Designing a nanobody against RusA

The nanobody in this study covers a mostly helical surface of the endodeoxyribonuclease RusA. One helix presents isoleucine and leucine side chains among polar and charged neighbours, and a lysine sits in a loop just beyond a second helical segment.

Target sequence: MCRFIITGETPAKKNSRIVLKGGRNIPSGRYRKWHTAARIEINSQLLLLKKEKETMPIEREIRIKMTFYHGDNRRRDSDNGASSILDLLTDCKVIKDDKWQIVRLLEIRNFYEKSNPRCLVEIDAYDE

Starting nanobody sequence: QVQLQESGGGLVQAGGSLRLSCAASGFIDSIELIGWYRQAPGKEREFVAAITSDGDTRYADSVKGRFTISRDNAKNTVYLQMNSLKPEDTAVYYCAARYDGGDTLLPYWGQGTQVTVSS

Residues are numbered sequentially along each chain, not by an antibody scheme. All structures and binding effects here are computed rather than measured, and may be mistaken.

In the starting model, the binder's Leu33, Thr52 and Arg58 gather around target Ile40, while its Tyr37, Ala96, Arg98 and Trp109 surround target Leu47. Salt bridges join binder Glu32 to target Arg39 and binder Arg58 to target Glu41. Each trial mutates the current lead, the best binder so far, beginning with this one.

Trial 1 is Thr57→Arg + Ala96→Met. Versus the current lead, the variant is predicted to bind far worse. In the lead, Thr57 in CDR2 only grazes target Ile40, and Ala96 in CDR3 rests against target Leu47. The variant cannot be placed reliably on the target. Methionine may crowd Leu47, but the effects of the two mutations cannot be separated.

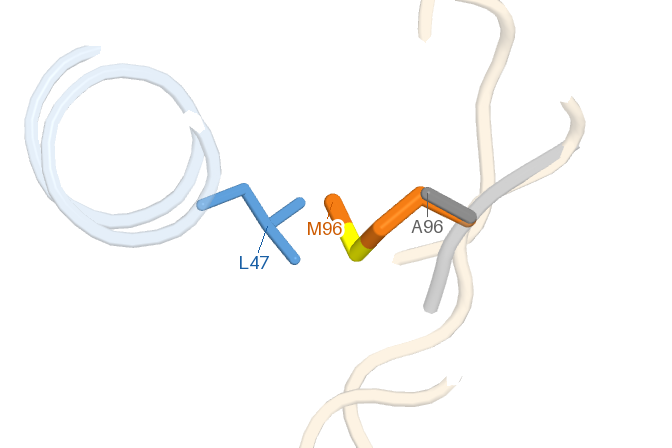
Ala96→Met beside target Leu47, with the variant overlaid on the lead's pose, the old side chain gray, the new one orange and the target residue blue. These views use one predicted model apiece and draw its polar contacts as dashes; only those that persist from model to model count as bonds in the text.

Trial 2 is Asp100→Thr in CDR3. In silico, affinity declines relative to the current lead. Both side chains merely brush target Lys93. Nearby, binder Gly102 loses its backbone hydrogen bond to that lysine, while binder Arg98 gains one to the backbone of target Cys92. This exchange does not clearly explain the decline.

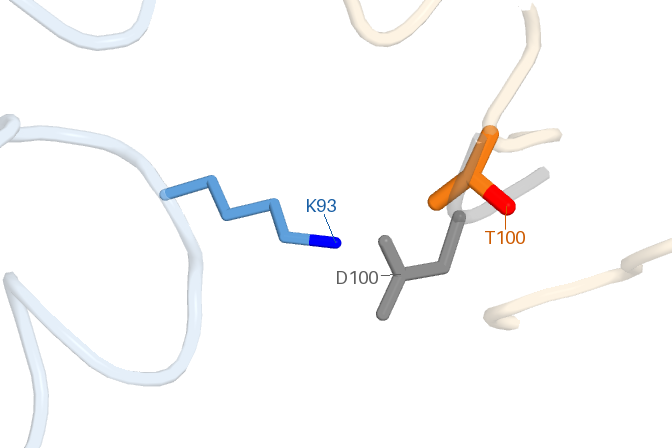
Asp100→Thr beside target Lys93.

Trial 3 is Arg58→Asn + Arg98→Trp. According to the prediction, the variant binds worse than the current lead. The nanobody adopts a different pose. Its CDR2 position 58 trades contacts with target Thr7, Ile40 and Glu41 for a hydrogen bond to Ser44, and its CDR3 position 98 moves from target Asn43, Leu46 and Leu47 to Gln45 and Leu48. The new contacts apparently fail to make up for the old.

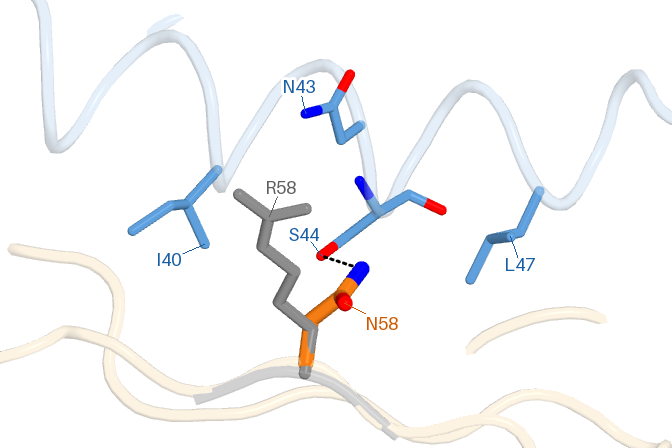
Arg58→Asn near target Ile40, Asn43, Ser44 and Leu47, with the old binder overlaid on the new pose.

Trial 4 is Thr57→Val + Asp100→Trp. Should these be adopted, the target is expected to be held about equally tightly, so the lead stays. Binder Val57 skims target Ile40 as threonine does, and Trp100 lies against target Lys93. The Gly102 hydrogen bond is again exchanged for one from Arg98, so that swap need not be costly. Tryptophan's broad face against the lysine may offer some compensation.

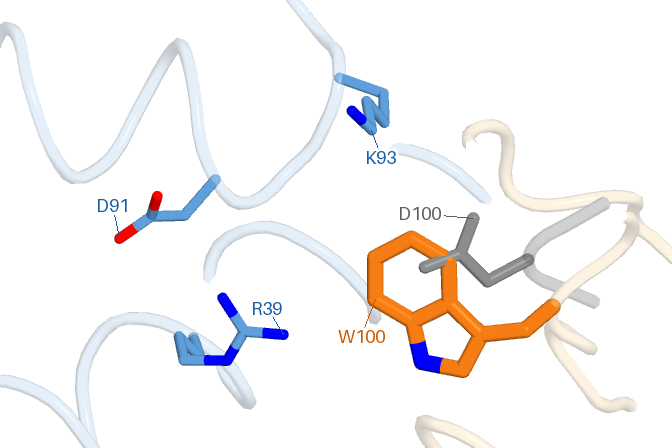
Asp100→Trp with target Arg39, Asp91 and Lys93.

Trial 5 is Ala96→Leu. In this variant, the modelled interaction with the target is greatly weakened. Alanine's methyl group meets target Leu47, whereas leucine yields no dependable pose. Taken with trial 1, this single mutation suggests that there is room here for only a small side chain.

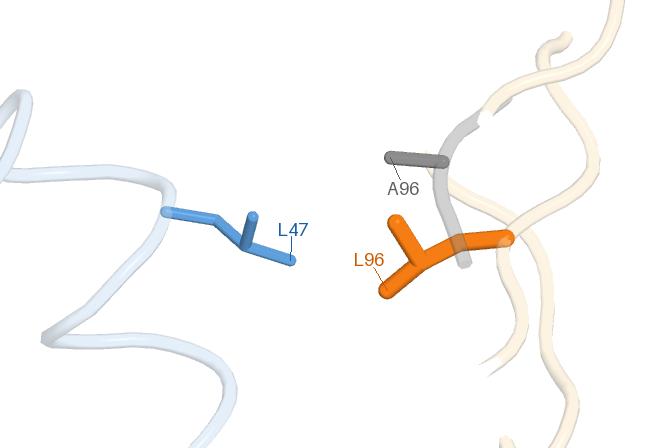
Ala96→Leu beside target Leu47.

Trial 6 evaluates Arg98→Met. This binder is predicted to bind more strongly than the current lead. Arginine hydrogen-bonds to target Asn43 and lies along Leu46 and Leu47. Methionine gives up that bond, keeps both leucines and adds target Lys50. A flexible, uncharged chain probably suits this greasy patch better. Elsewhere, binder Tyr37 shifts its hydrogen bond to the backbone of target Ser44, and binder Arg58 releases target Thr7. Met98 is carried forward.

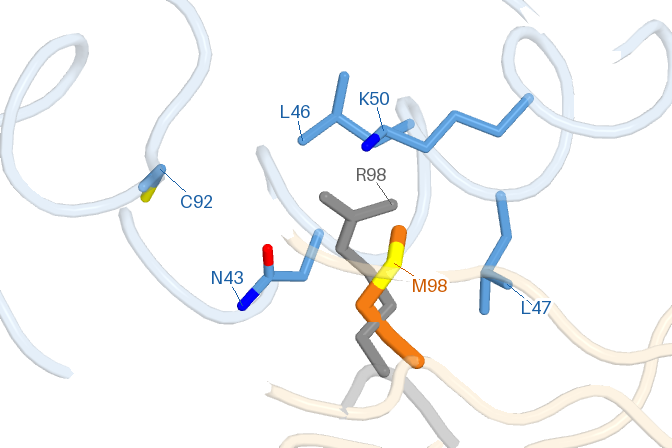
Arg98→Met among target Asn43, Leu46, Leu47 and Lys50.

Trial 7 is Leu105→Val in CDR3. Versus the current lead, its computed binding is far worse. Leucine leans on target Lys93 and makes a backbone hydrogen bond to target Lys50. Valine loses the bond and scarcely reaches Lys93. It is shorter and branches next to the backbone, which may keep it from spanning the gap.

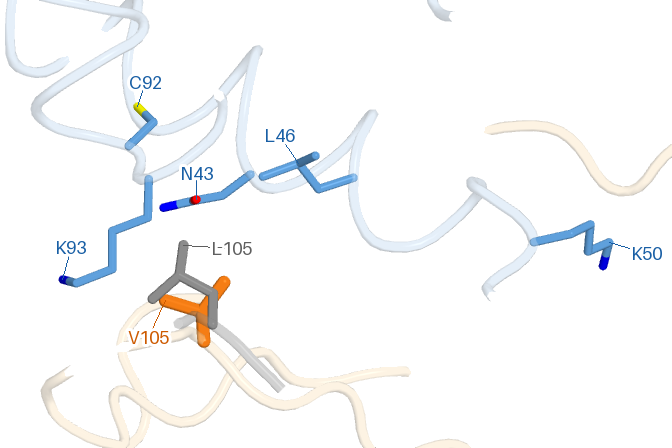
Leu105→Val with target Lys50, Cys92 and Lys93.

Trial 8 is Gly102→Trp + Leu105→Glu. In silico, affinity falls steeply from that of the current lead. Both original CDR3 residues engage target Lys93, and the variant has no trustworthy pose. Replacing glycine may restrict the loop, and glutamate removes a hydrophobic surface. Either could be responsible.

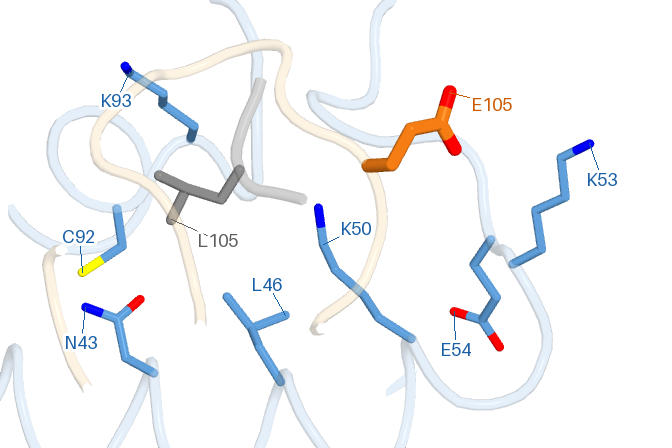
Leu105→Glu near target Lys50, Lys53, Glu54 and Lys93, with the variant overlaid on the lead's pose.

Trial 9 is Leu33→Phe + Leu105→Ile. The prediction has this variant binding far worse than the current lead. In CDR1, Phe33 keeps target Ile40 and Asn43 and adds Leu47. Binder Ile105 still meets target Lys93 but lacks the backbone bond to Lys50. The ring may be too bulky, or isoleucine may share valine's awkward branching. Added contact need not mean a better fit.

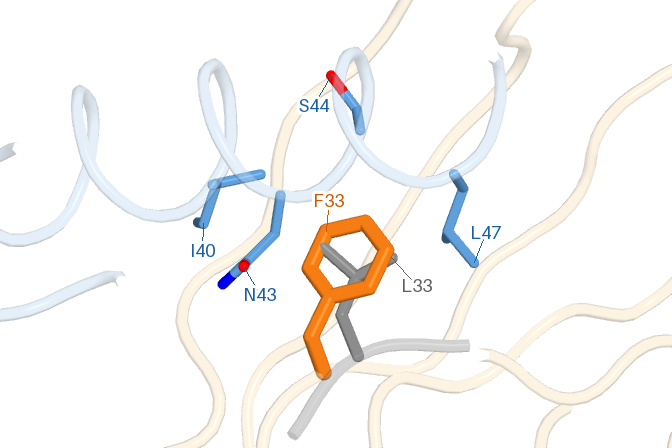
Leu33→Phe among target Ile40, Asn43, Ser44 and Leu47.

Trial 10 is Arg58→Phe + Gly101→Leu + Thr104→Ser. With these adopted, the target is expected to be held much more weakly. In the lead, Arg58 touches target Ile40, pairs with Glu41 and hydrogen-bonds to Ser44. In CDR3, Thr104 bonds to the backbone of target Met56, and Gly101 has no steady partner. The variant's pose is too uncertain to show which mutation does the harm.

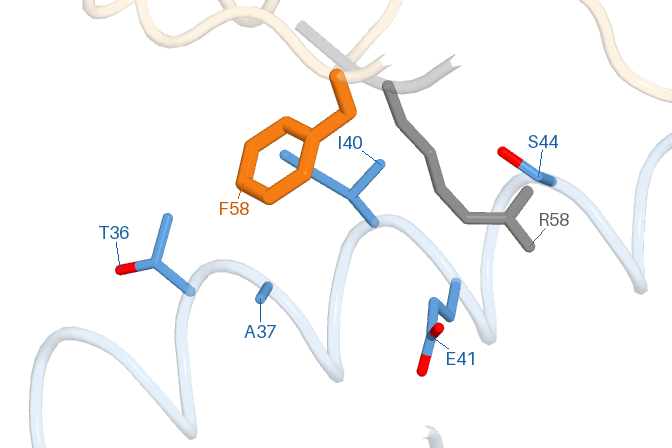
Arg58→Phe near target Ile40, Glu41 and Ser44.

Trial 11 is Arg58→Thr + Asp103→Leu. Here the predicted interaction is severely weakened. Binder Thr58 retains only target Ile40, losing Glu41 and Ser44. CDR3 position 103 stays at the fringe, glancing off target Pro57 and Lys93, and now Lys96. Threonine's short reach is a plausible cause, though the trial does not isolate it.

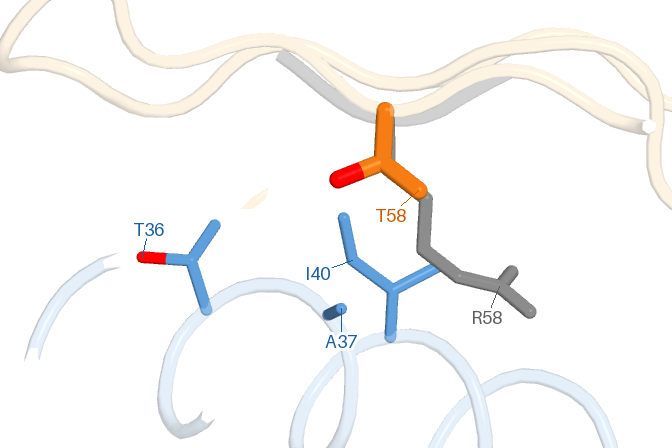
Arg58→Thr near target Thr36, Ala37 and Ile40, with the old binder overlaid on the new pose.

Trial 12 evaluates Ser53→Trp + Met98→Arg. This binder is computed to bind much more weakly than the current lead. CDR2 position 53 makes no lasting contact in either form. Arg98 hydrogen-bonds to target Asn43 and the Cys92 backbone but leaves Leu47 and Lys50, and binder Thr104 loses its bond to target Met56. The result fits a preference for nonpolar packing at position 98, although the tryptophan could contribute indirectly.

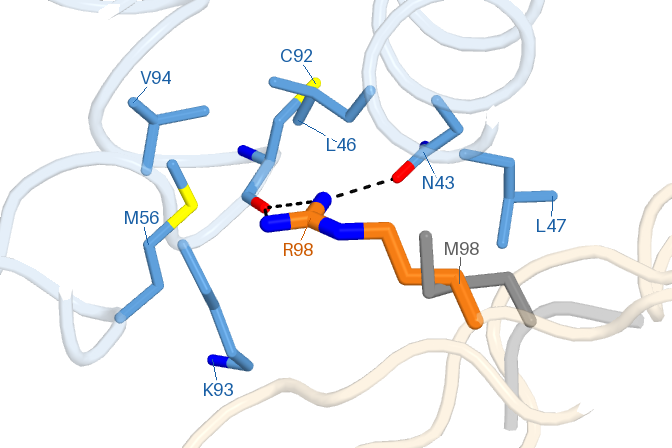
Met98→Arg among target Asn43, Leu46, Leu47 and Cys92.

Trial 13 is Leu105→Tyr + Pro107→Asp, both in CDR3. Versus the current lead, the pair is predicted to bind better. Tyr105 drops the backbone bond to target Lys50, but covers Cys92 as well as Lys93 and hydrogen-bonds to Arg39. Where proline touches target Lys50, Asp107 meets Leu47 and forms a salt bridge with Lys53. Binder Glu32 and Met98 also pick up target Asn43, while Thr104 loses its bond to target Met56. Each new side chain offers a polar partner to a basic target residue, so either may help. Both are carried forward.

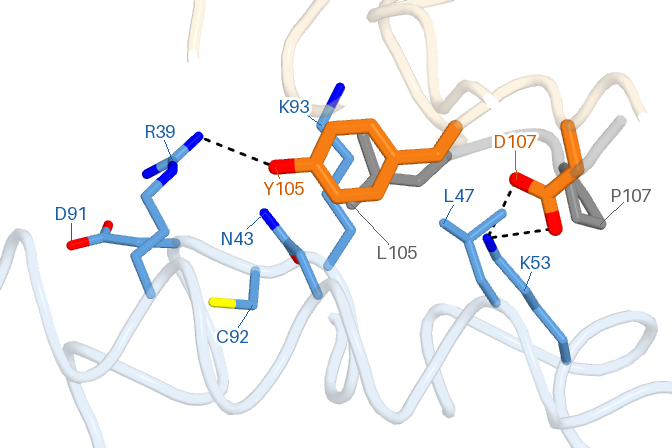
Leu105→Tyr + Pro107→Asp with target Arg39, Leu47, Lys53, Cys92 and Lys93.

Trial 14 is Asp56→Gly + Arg58→Ala + Tyr105→Leu. In silico, affinity drops far below that of the current lead. In CDR2, Gly56 nearly loses touch with target Thr36, and Ala58 keeps only target Ile40. Binder Leu105 gains a backbone bond to target Lys53 but forfeits the bond to Arg39. Shrinking three side chains at once probably strips too much contact from the helix.

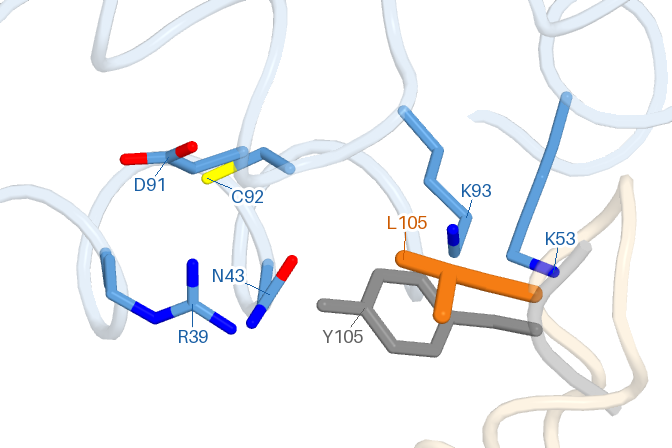
Tyr105→Leu with target Arg39, Lys53, Cys92 and Lys93.

Trial 15 is Leu33→Val. According to the prediction, it binds far worse than the current lead. Leucine sits against target Ile40 and Ser44 in the lead, and with valine no convincing pose emerges. Together with trial 9, this suggests that leucine's length and shape matter beyond its hydrophobicity.

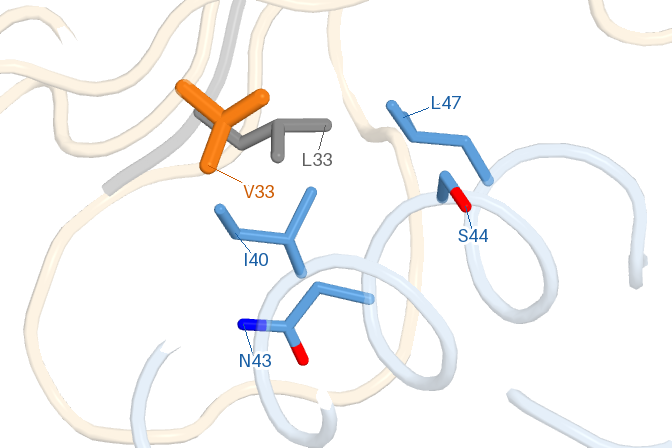
Leu33→Val near target Ile40, Asn43, Ser44 and Leu47, with the variant overlaid on the lead's pose.

Trial 16 is Thr52→Asn + Arg58→Leu + Tyr99→Gln. Should these be adopted, the target is expected to be held more tightly. Binder Leu58 still lies against target Ile40 and Glu41, without arginine's salt bridge or its bond to Ser44. CDR2 position 52 keeps target Ile40, CDR3 position 99 has no steady contact either way, and binder Glu32 loses its bond to target Asn43. Leucine may stand in for arginine's hydrocarbon stem, but the contacts do not reveal the source of the gain. All three mutations are carried forward.

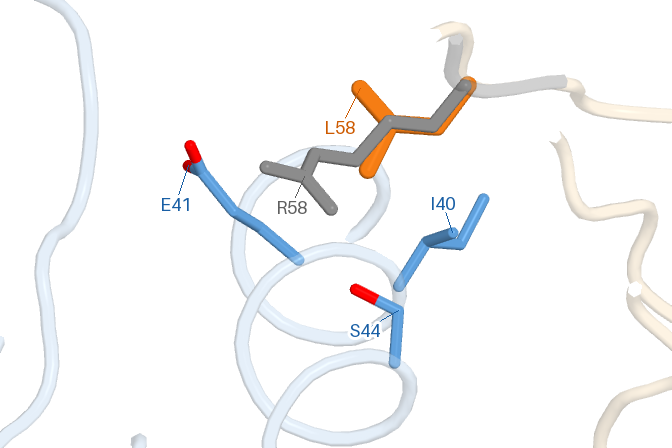
Arg58→Leu beside target Ile40, Glu41 and Ser44.

Trial 17 is Asn52→Ser + Met98→Leu + Tyr105→Leu. In this variant, the modelled interaction is roughly preserved, and the lead stays. Binder Ser52 keeps target Ile40, Leu98 keeps target Asn43 and Leu47 but not Leu46, and Leu105 keeps only target Lys93. Binder Thr104 regains its bond to the backbone of target Met56, which may offset the losses.

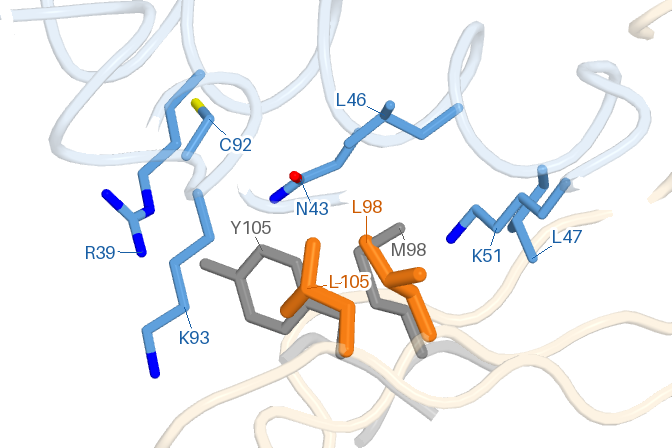
Met98→Leu + Tyr105→Leu with target Arg39, Asn43, Leu46, Leu47 and Lys93.

Trial 18 evaluates Leu58→Phe. This binder is predicted to bind much more weakly than the current lead. Leucine fits against target Ile40 and Glu41, whereas phenylalanine leaves the pose unresolved, echoing trial 10. This time the mutation stands alone, suggesting that a rigid ring fits poorly here.

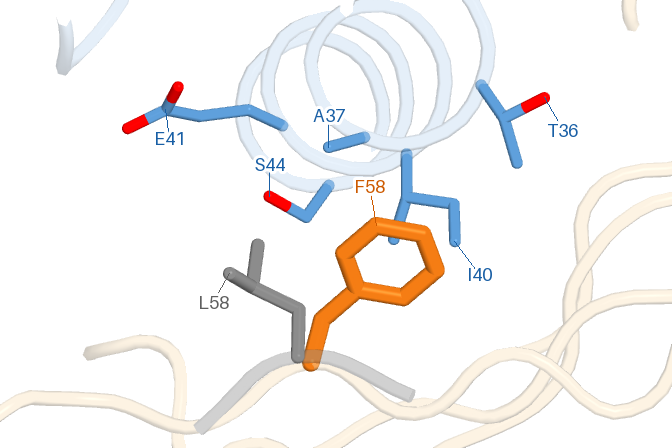
Leu58→Phe near target Ile40, Glu41 and Ser44, with the variant overlaid on the lead's pose.

The best design overall comes from trial 16 and carries Thr52→Asn + Arg58→Leu + Arg98→Met + Tyr99→Gln + Leu105→Tyr + Pro107→Asp. It is predicted to bind far better than the starting nanobody, and its interface is modelled with confidence.

Final sequence: QVQLQESGGGLVQAGGSLRLSCAASGFIDSIELIGWYRQAPGKEREFVAAINSDGDTLYADSVKGRFTISRDNAKNTVYLQMNSLKPEDTAVYYCAAMQDGGDTYLDYWGQGTQVTVSS

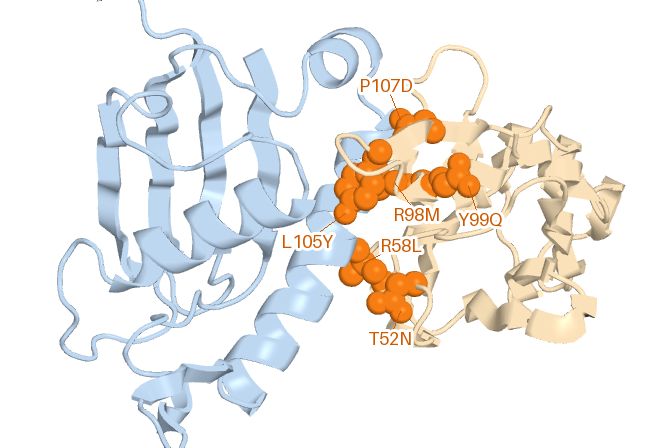
The whole final complex, with the target pale blue, the binder pale orange and the side chains that differ from the start as orange spheres.

For this target, the predictions favor a binder that fits nonpolar side chains closely along the helix bearing Ile40, Leu46 and Leu47. On the binder, that means leucine at 33, a small alanine at 96 and methionine rather than arginine at 98. Position 58 appears to need a nonaromatic chain that reaches both target Ile40 and Glu41, with the salt bridge optional. The binder's framework residues Tyr37, Arg45, Phe47 and Trp109 and the Glu32 salt bridge also support the modelled interface, though no trial mutates them.

Toward the target's basic residues Arg39, Lys53 and Lys93, the predictions favor binder Tyr105 and Asp107 as a pair, with leucine at 105 tolerated in some combinations. They argue against enlarging position 96, placing valine at 33 or 105, and putting phenylalanine at 58. Short side chains at 58 also fare poorly, although they appear only alongside other mutations.